# Editing a nanobody against a DUF302 protein

The target is a DUF302 domain-containing protein from Gammaproteobacteria, and the sequence used here may be a single domain of it.

Target sequence: MYCVMTTEKTFEQACEALSITVTSIPFGVLHIHDLGATLRSKGFDFAEECRVFEVCGPGDASRVLAADMRLNMALPCRISVFTEQGQVKIGMIEPVYLLSCLTDDAAIQTVAAEVQAKLTRAIEQAAQ

Starting nanobody (VHH): EVQLVESGGGLVQAGGSLRLSCVASGIGDSIDNAAWYRQPPGNERDWVATIVRDSTMYADSVKGRFTVSRDNAKNTLYLQMNSLEPEDTATYYCWDQRLMIWGQGTLVTVSS

The site runs from a helix (target E16 to S24) through a loop (P26 and F27) into a strand (G28 to I32), with P58 nearby. The nanobody's CDR2 loop faces the helix, CDR3 reaches the loop and strand, and a few framework residues join in. Numbering is sequential along each chain, with no antibody scheme applied.

All structures here are computer predictions, and every effect is scored at the modelled interface rather than measured. Each mutant is compared with the parent sequence, meaning the best design so far.

## 1. What does Q97L do in CDR3?

Binder Q97 hydrogen bonds to the backbone of target S19 and F27 and lies against T23, G28 and V29.

Result: Predicted binding is reduced. The mutant has no reliable pose, so its contacts are unknown. Leucine's side chain cannot hydrogen bond, and its branched bulk may fit poorly so near the target backbone.

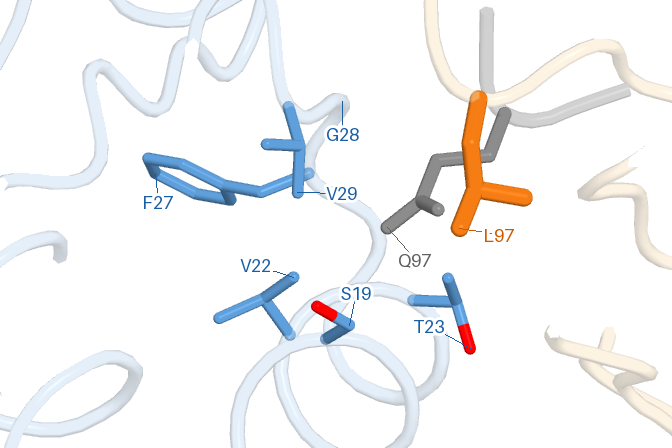
Q97L beside target S19, T23, F27 and V29, with the old side chain gray, the new one orange and target residues blue. Each close-up shows one of several predicted models, with close polar atoms joined by dashes; the discussion ignores those that don't recur across predictions.

## 2. How do S55R and W95Q fare together?

In CDR2, binder S55 touches and hydrogen bonds to target E16. In CDR3, W95 rests on target T23, P26 and F27.

Result: The pair is expected to hurt badly, and the model cannot place the nanobody with confidence. Arginine could in principle pair with target E16, but it is far longer than serine, while glutamine gives up a broad aromatic surface. Either could be responsible.

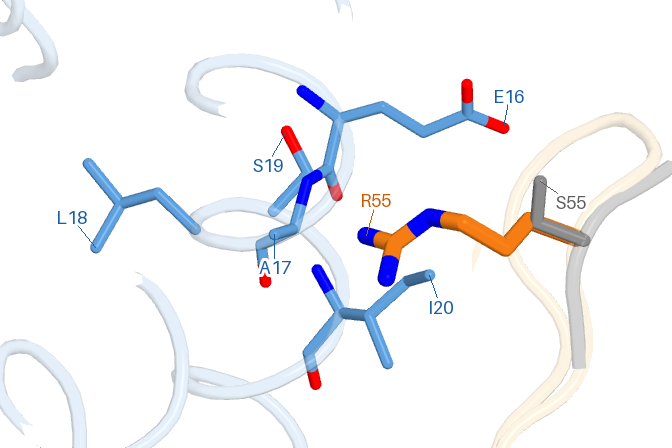
S55R laid onto the parent's pose, near target E16 through I20.

## 3. What happens with M57F?

Binder M57, in CDR2, leans on I20 and T21 of the target helix.

Result: This mutant is inferior by the score and has no dependable pose. Phenylalanine is also hydrophobic, but its rigid ring may need more room than the helix leaves.

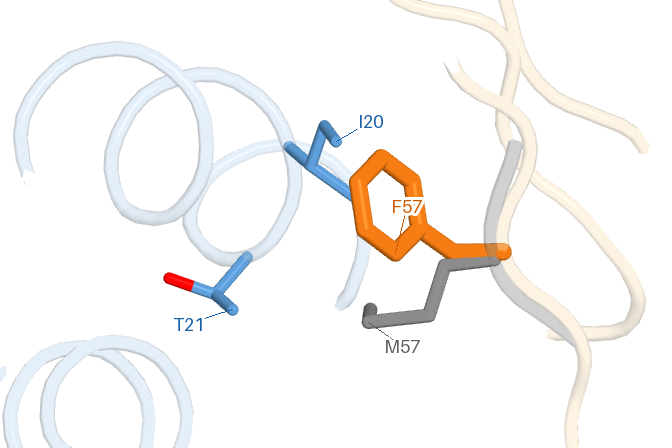
M57F laid onto the parent's pose, beside target I20 and T21.

## 4. What if R53F and S55Y put two rings in CDR2?

Binder R53 only grazes target E16, while S55 hydrogen bonds to it.

Result: Predicted binding falls sharply, and the placement is uncertain. Two aromatic rings probably make poor neighbours for an acidic side chain, particularly with the positive charge gone, though their separate effects are unknown.

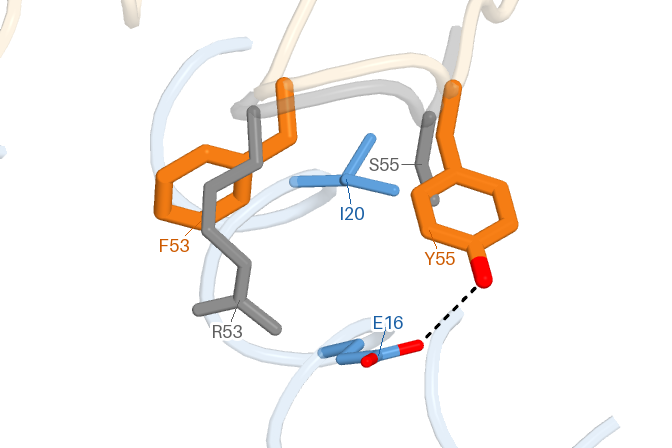
R53F and S55Y near target E16 and I20.

## 5. How does A35E affect the interface?

Binder A35, in CDR1, makes only glancing contact with target T23.

Result: The edit is expected to hurt a great deal. No convincing pose emerges. A likely explanation is that alanine sits in a tight spot, where glutamate would bury both extra bulk and an unpaired charge.

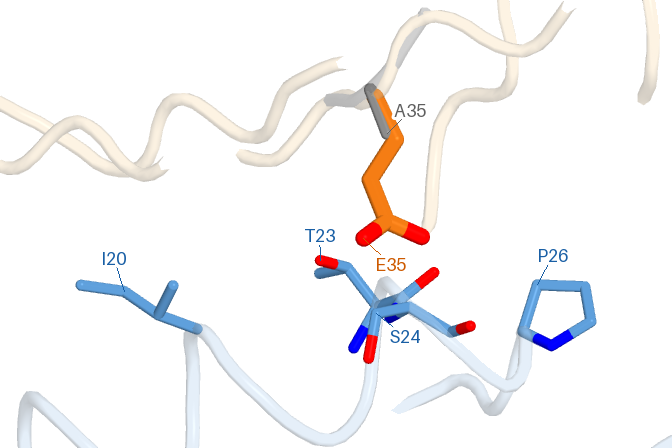
A35E laid onto the parent's pose, near target I20, T23, S24 and P26.

## 6. What comes of combining Q97L with M100I?

Binder Q97 bonds to the backbone of target S19 and F27. M100, also in CDR3, nestles against target G28, L30, C56 and P58.

Result: By the score, the mutant is far inferior, and its pose is unresolved. The drop exceeds that of Q97L alone, hinting that isoleucine adds a cost, perhaps because it branches right beside the backbone.

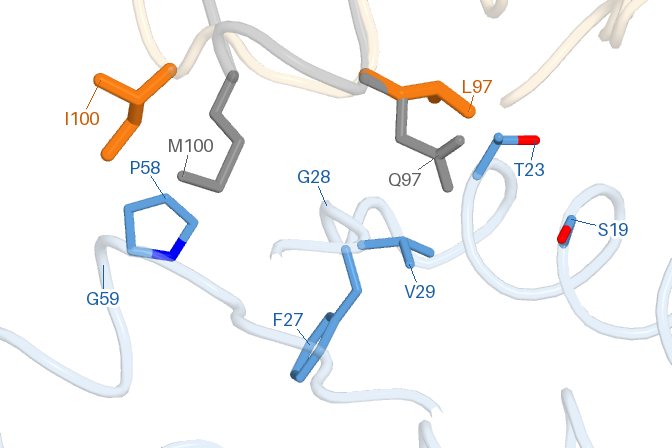
Q97L and M100I laid onto the parent's pose, near target S19, T23, F27 to V29, P58 and G59.

## 7. What does S55L do by itself?

The small hydroxyl side chain of binder S55 sits against target E16 and hydrogen bonds to it.

Result: Predicted binding is reduced, with no trustworthy pose to inspect. Leucine cannot supply that bond and would put a larger, oily group beside a charge, which plausibly explains the loss.

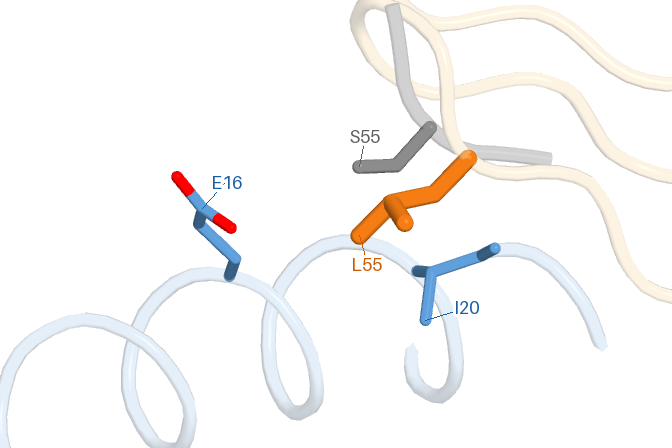
S55L beside target E16 and I20.

## 8. And W95Q by itself?

Binder W95 spans target T23, P26 and F27, where the helix gives way to the loop.

Result: Predicted binding is greatly reduced, and the nanobody finds no settled position. Glutamine probably cannot replace the ring's wide nonpolar contact. This edit alone could account for the outcome of mutant 2, leaving the effect of S55R unknown.

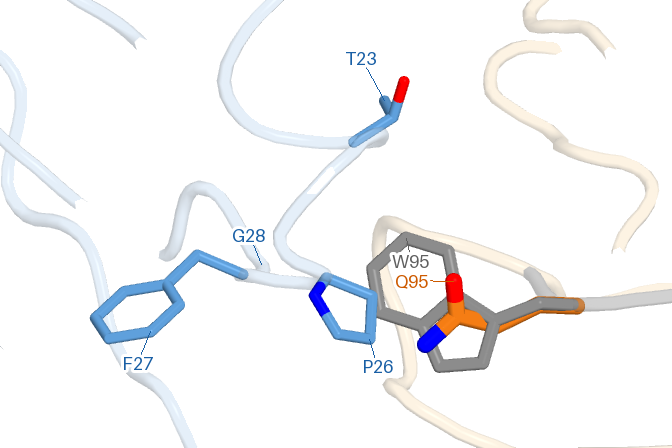
W95Q laid onto the parent's pose, near target T23, P26, F27 and G28.

## 9. Where do N33I and M100L lead?

Binder N33, in CDR1, has no consistent contact with the target. M100 touches target G28, L30, C56 and P58.

Result: Predicted binding is greatly improved, and both edits enter the parent sequence. L100 keeps the same four partners, and I33 still has no lasting contact. Elsewhere, binder W95 gains a hydrogen bond to the target F27 backbone and contact with P58, and binder S55 reaches target I20. Binder Q97 loses its bonds to target S19 and F27 and its contact with G28.

The interface seems to resettle, possibly around the less flexible leucine, but neither edit can be credited alone.

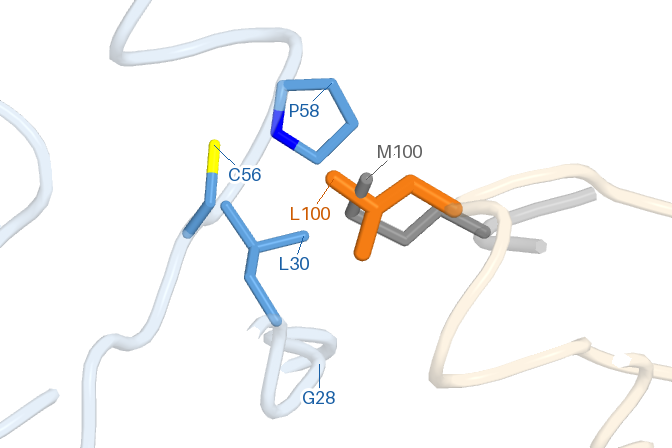
M100L among target G28, L30, C56 and P58.

## 10. What is the effect of R53S with L100S?

In the new parent sequence, binder R53 forms a salt bridge with target E16, and L100 covers target G28, L30, C56 and P58.

Result: These edits are expected to hurt severely, and no pose is well supported. Serine can neither form the salt bridge nor cover a hydrophobic patch, so both losses may matter.

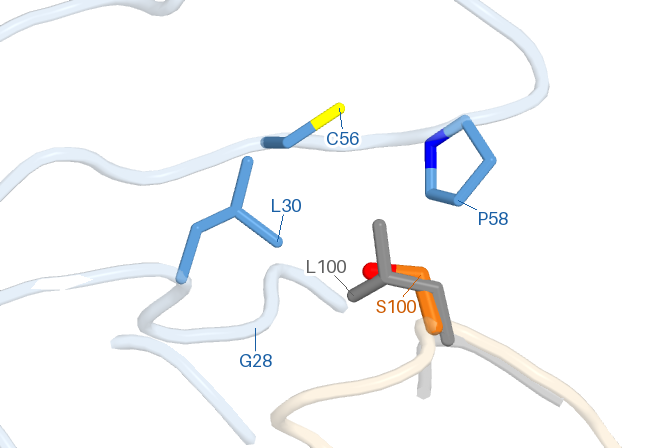
L100S near target G28, L30, C56 and P58.

## 11. How about M57V with L100T?

Binder M57 contacts target I20 and T21, while L100 occupies the patch around target L30.

Result: The mutant is much inferior by the score, with a doubtful placement. Both new residues branch next to the backbone, which may be awkward here, and threonine is shorter and more polar than leucine. The cost cannot be divided between them.

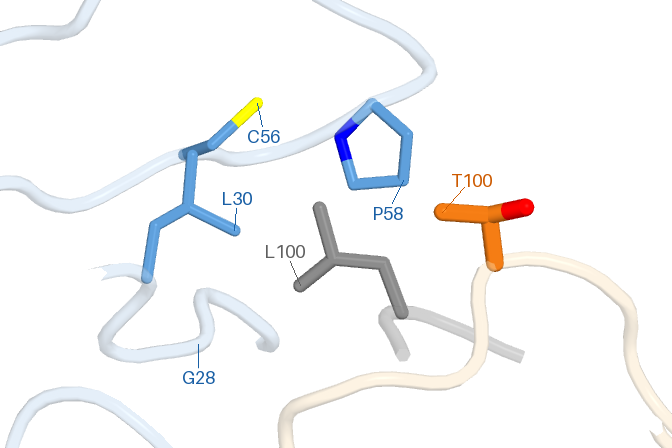
L100T laid onto the parent's pose, near target G28, L30, C56 and P58.

## 12. What do S55N and L100R change?

Binder S55 now lies against target E16 and I20. L100 meets the largely nonpolar group of target G28, L30, C56 and P58.

Result: There is a large fall in predicted binding, and the model settles on no clear pose. Arginine's charge seems ill suited to that patch, although the larger residue at binder position 55 may also contribute.

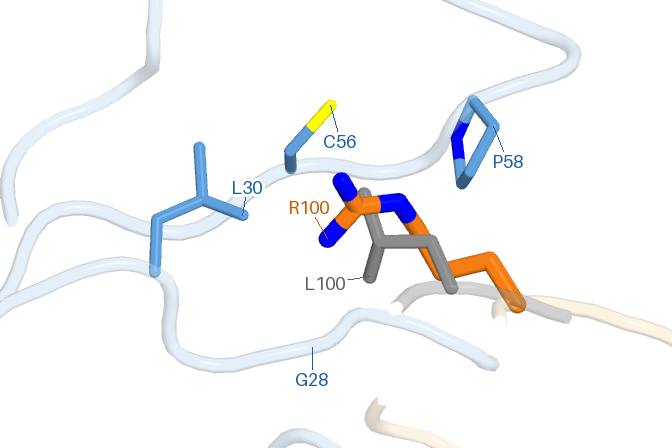
L100R near target G28, L30, C56 and P58.

## 13. What follows from trimming a side chain with Q97A?

Binder Q97 now touches target T23 and hydrogen bonds to the backbone of V29, including through its own backbone.

Result: The edit is expected to help, and it joins the parent sequence. A97 retains the backbone-to-backbone bond with target V29. Binder I33 gains contact with target S19 and V29, and binder W95 with target T23. Three contacts fade: binder Y37 with target S24, V52 with S19, and S55 with I20.

Alanine may make room for its neighbours to close in. Since leucine hurt in an earlier parent, small size looks more useful here than hydrophobicity.

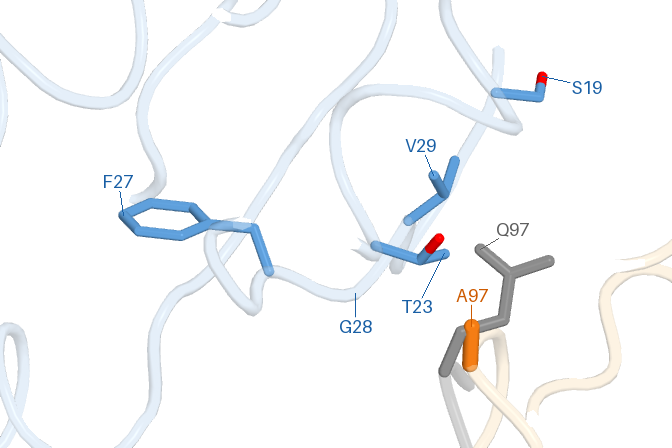
Q97A beside target S19, T23, F27, G28 and V29.

## 14. Does L99R make a difference?

Binder L99 lies in CDR3 but makes no regular contact with the target.

Result: Predicted binding is essentially unchanged, so the parent sequence keeps leucine. R99 also stays clear of the target, which probably explains why adding a charge matters so little.

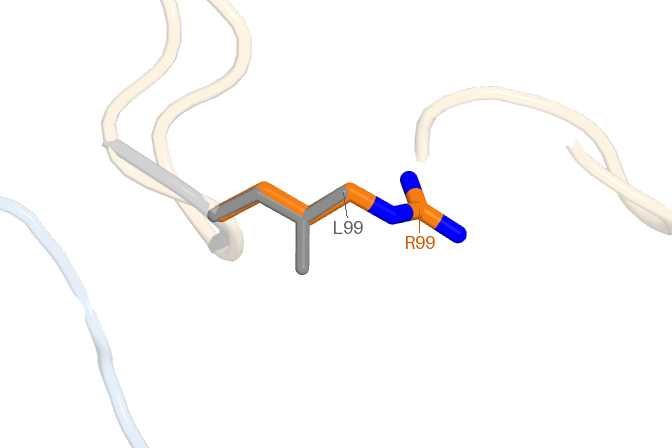
L99R, with no target residue close enough to draw.

## 15. How do R53H and R98N compare with the two arginines?

Binder R53 has its salt bridge to target E16. R98, in CDR3, hydrogen bonds to the target V29 backbone and lies along V29 and I32.

Result: Predicted binding is reduced. H53 makes a hydrogen bond to target E16 in place of the salt bridge. N98 keeps the backbone bond but no longer rests on target V29 and I32. Binder L100 picks up target P58, while I33 loses target S19. The shorter residues seem to preserve hydrogen bonding while sacrificing charge pairing and surface contact, and either loss could be decisive.

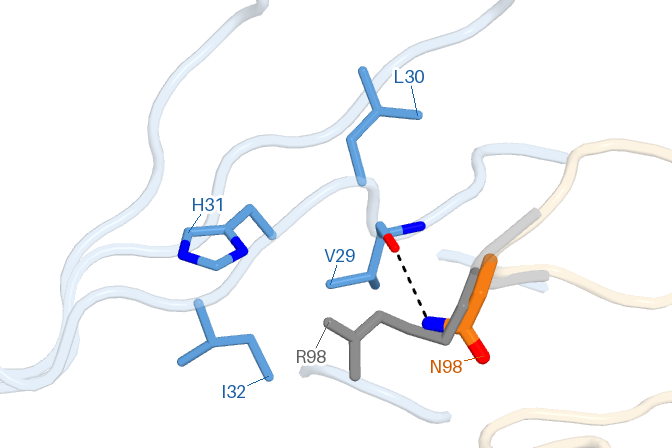
R98N beside target V29, L30, H31 and I32.

## 16. What happens when M57G removes a side chain?

Binder M57 still rests on target I20 and T21.

Result: This mutant is superior by the score and becomes the parent sequence. G57 scarcely reaches target I20, while binder V52 regains contact with target S19. The contacts explain this only partly. Glycine may relieve crowding or let CDR2 relax against the helix, which would fit the poorer outcomes with phenylalanine and, less directly, valine.

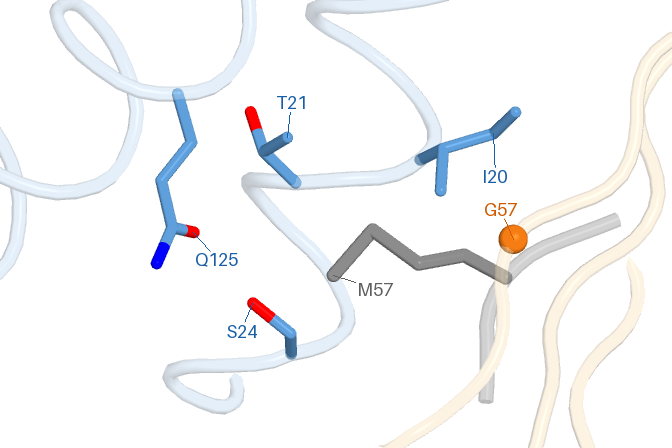
M57G near target I20, T21, S24 and Q125.

## What this target wants from a binder

The best design carries N33I, M57G, Q97A and M100L. Its predicted binding is greatly improved over the start, and its interface is modelled with confidence.

Final nanobody: EVQLVESGGGLVQAGGSLRLSCVASGIGDSIDIAAWYRQPPGNERDWVATIVRDSTGYADSVKGRFTVSRDNAKNTLYLQMNSLEPEDTATYYCWDARLLIWGQGTLVTVSS

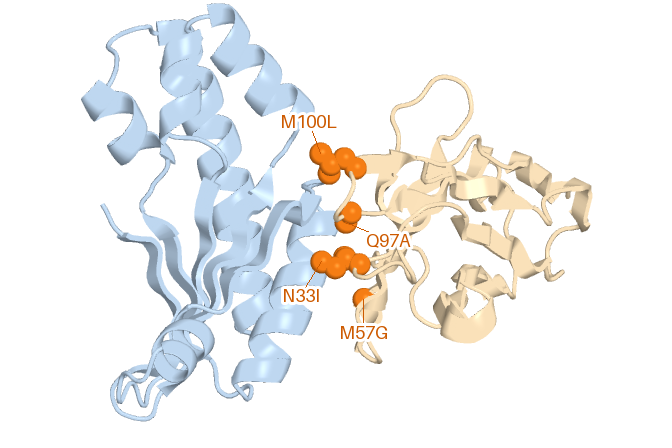
The final complex, with the target pale blue, the binder pale orange and side chains that differ from the start as orange spheres.

The predictions favor a nonpolar centre, with binder W95 spread over target T23, F27 and G28, and leucine at binder position 100 against target L30. Binder I33 adds contact with target S19 and V29, though it arrived together with L100. Binder Y37, W47, T50 and V52 also line the helix and loop, but were never varied.

At the edges, the predictions favor polar partners. Target E16 pairs with positively charged binder R53 and the small hydroxyl of S55. The target strand takes hydrogen bonds at V29 from binder A97 and R98, whose long side chain also reaches target I32. Small residues are preferred at binder positions 57 and 97, and alanine fares better than glutamate at 35.

On the binder, the predictions argue against losing the ring at 95, putting leucine at 55 or 97, or placing a ring at 57. Polar, charged or beta-branched residues at 100 also look risky, as does replacing R53 or R98, though those edits were only tried in pairs.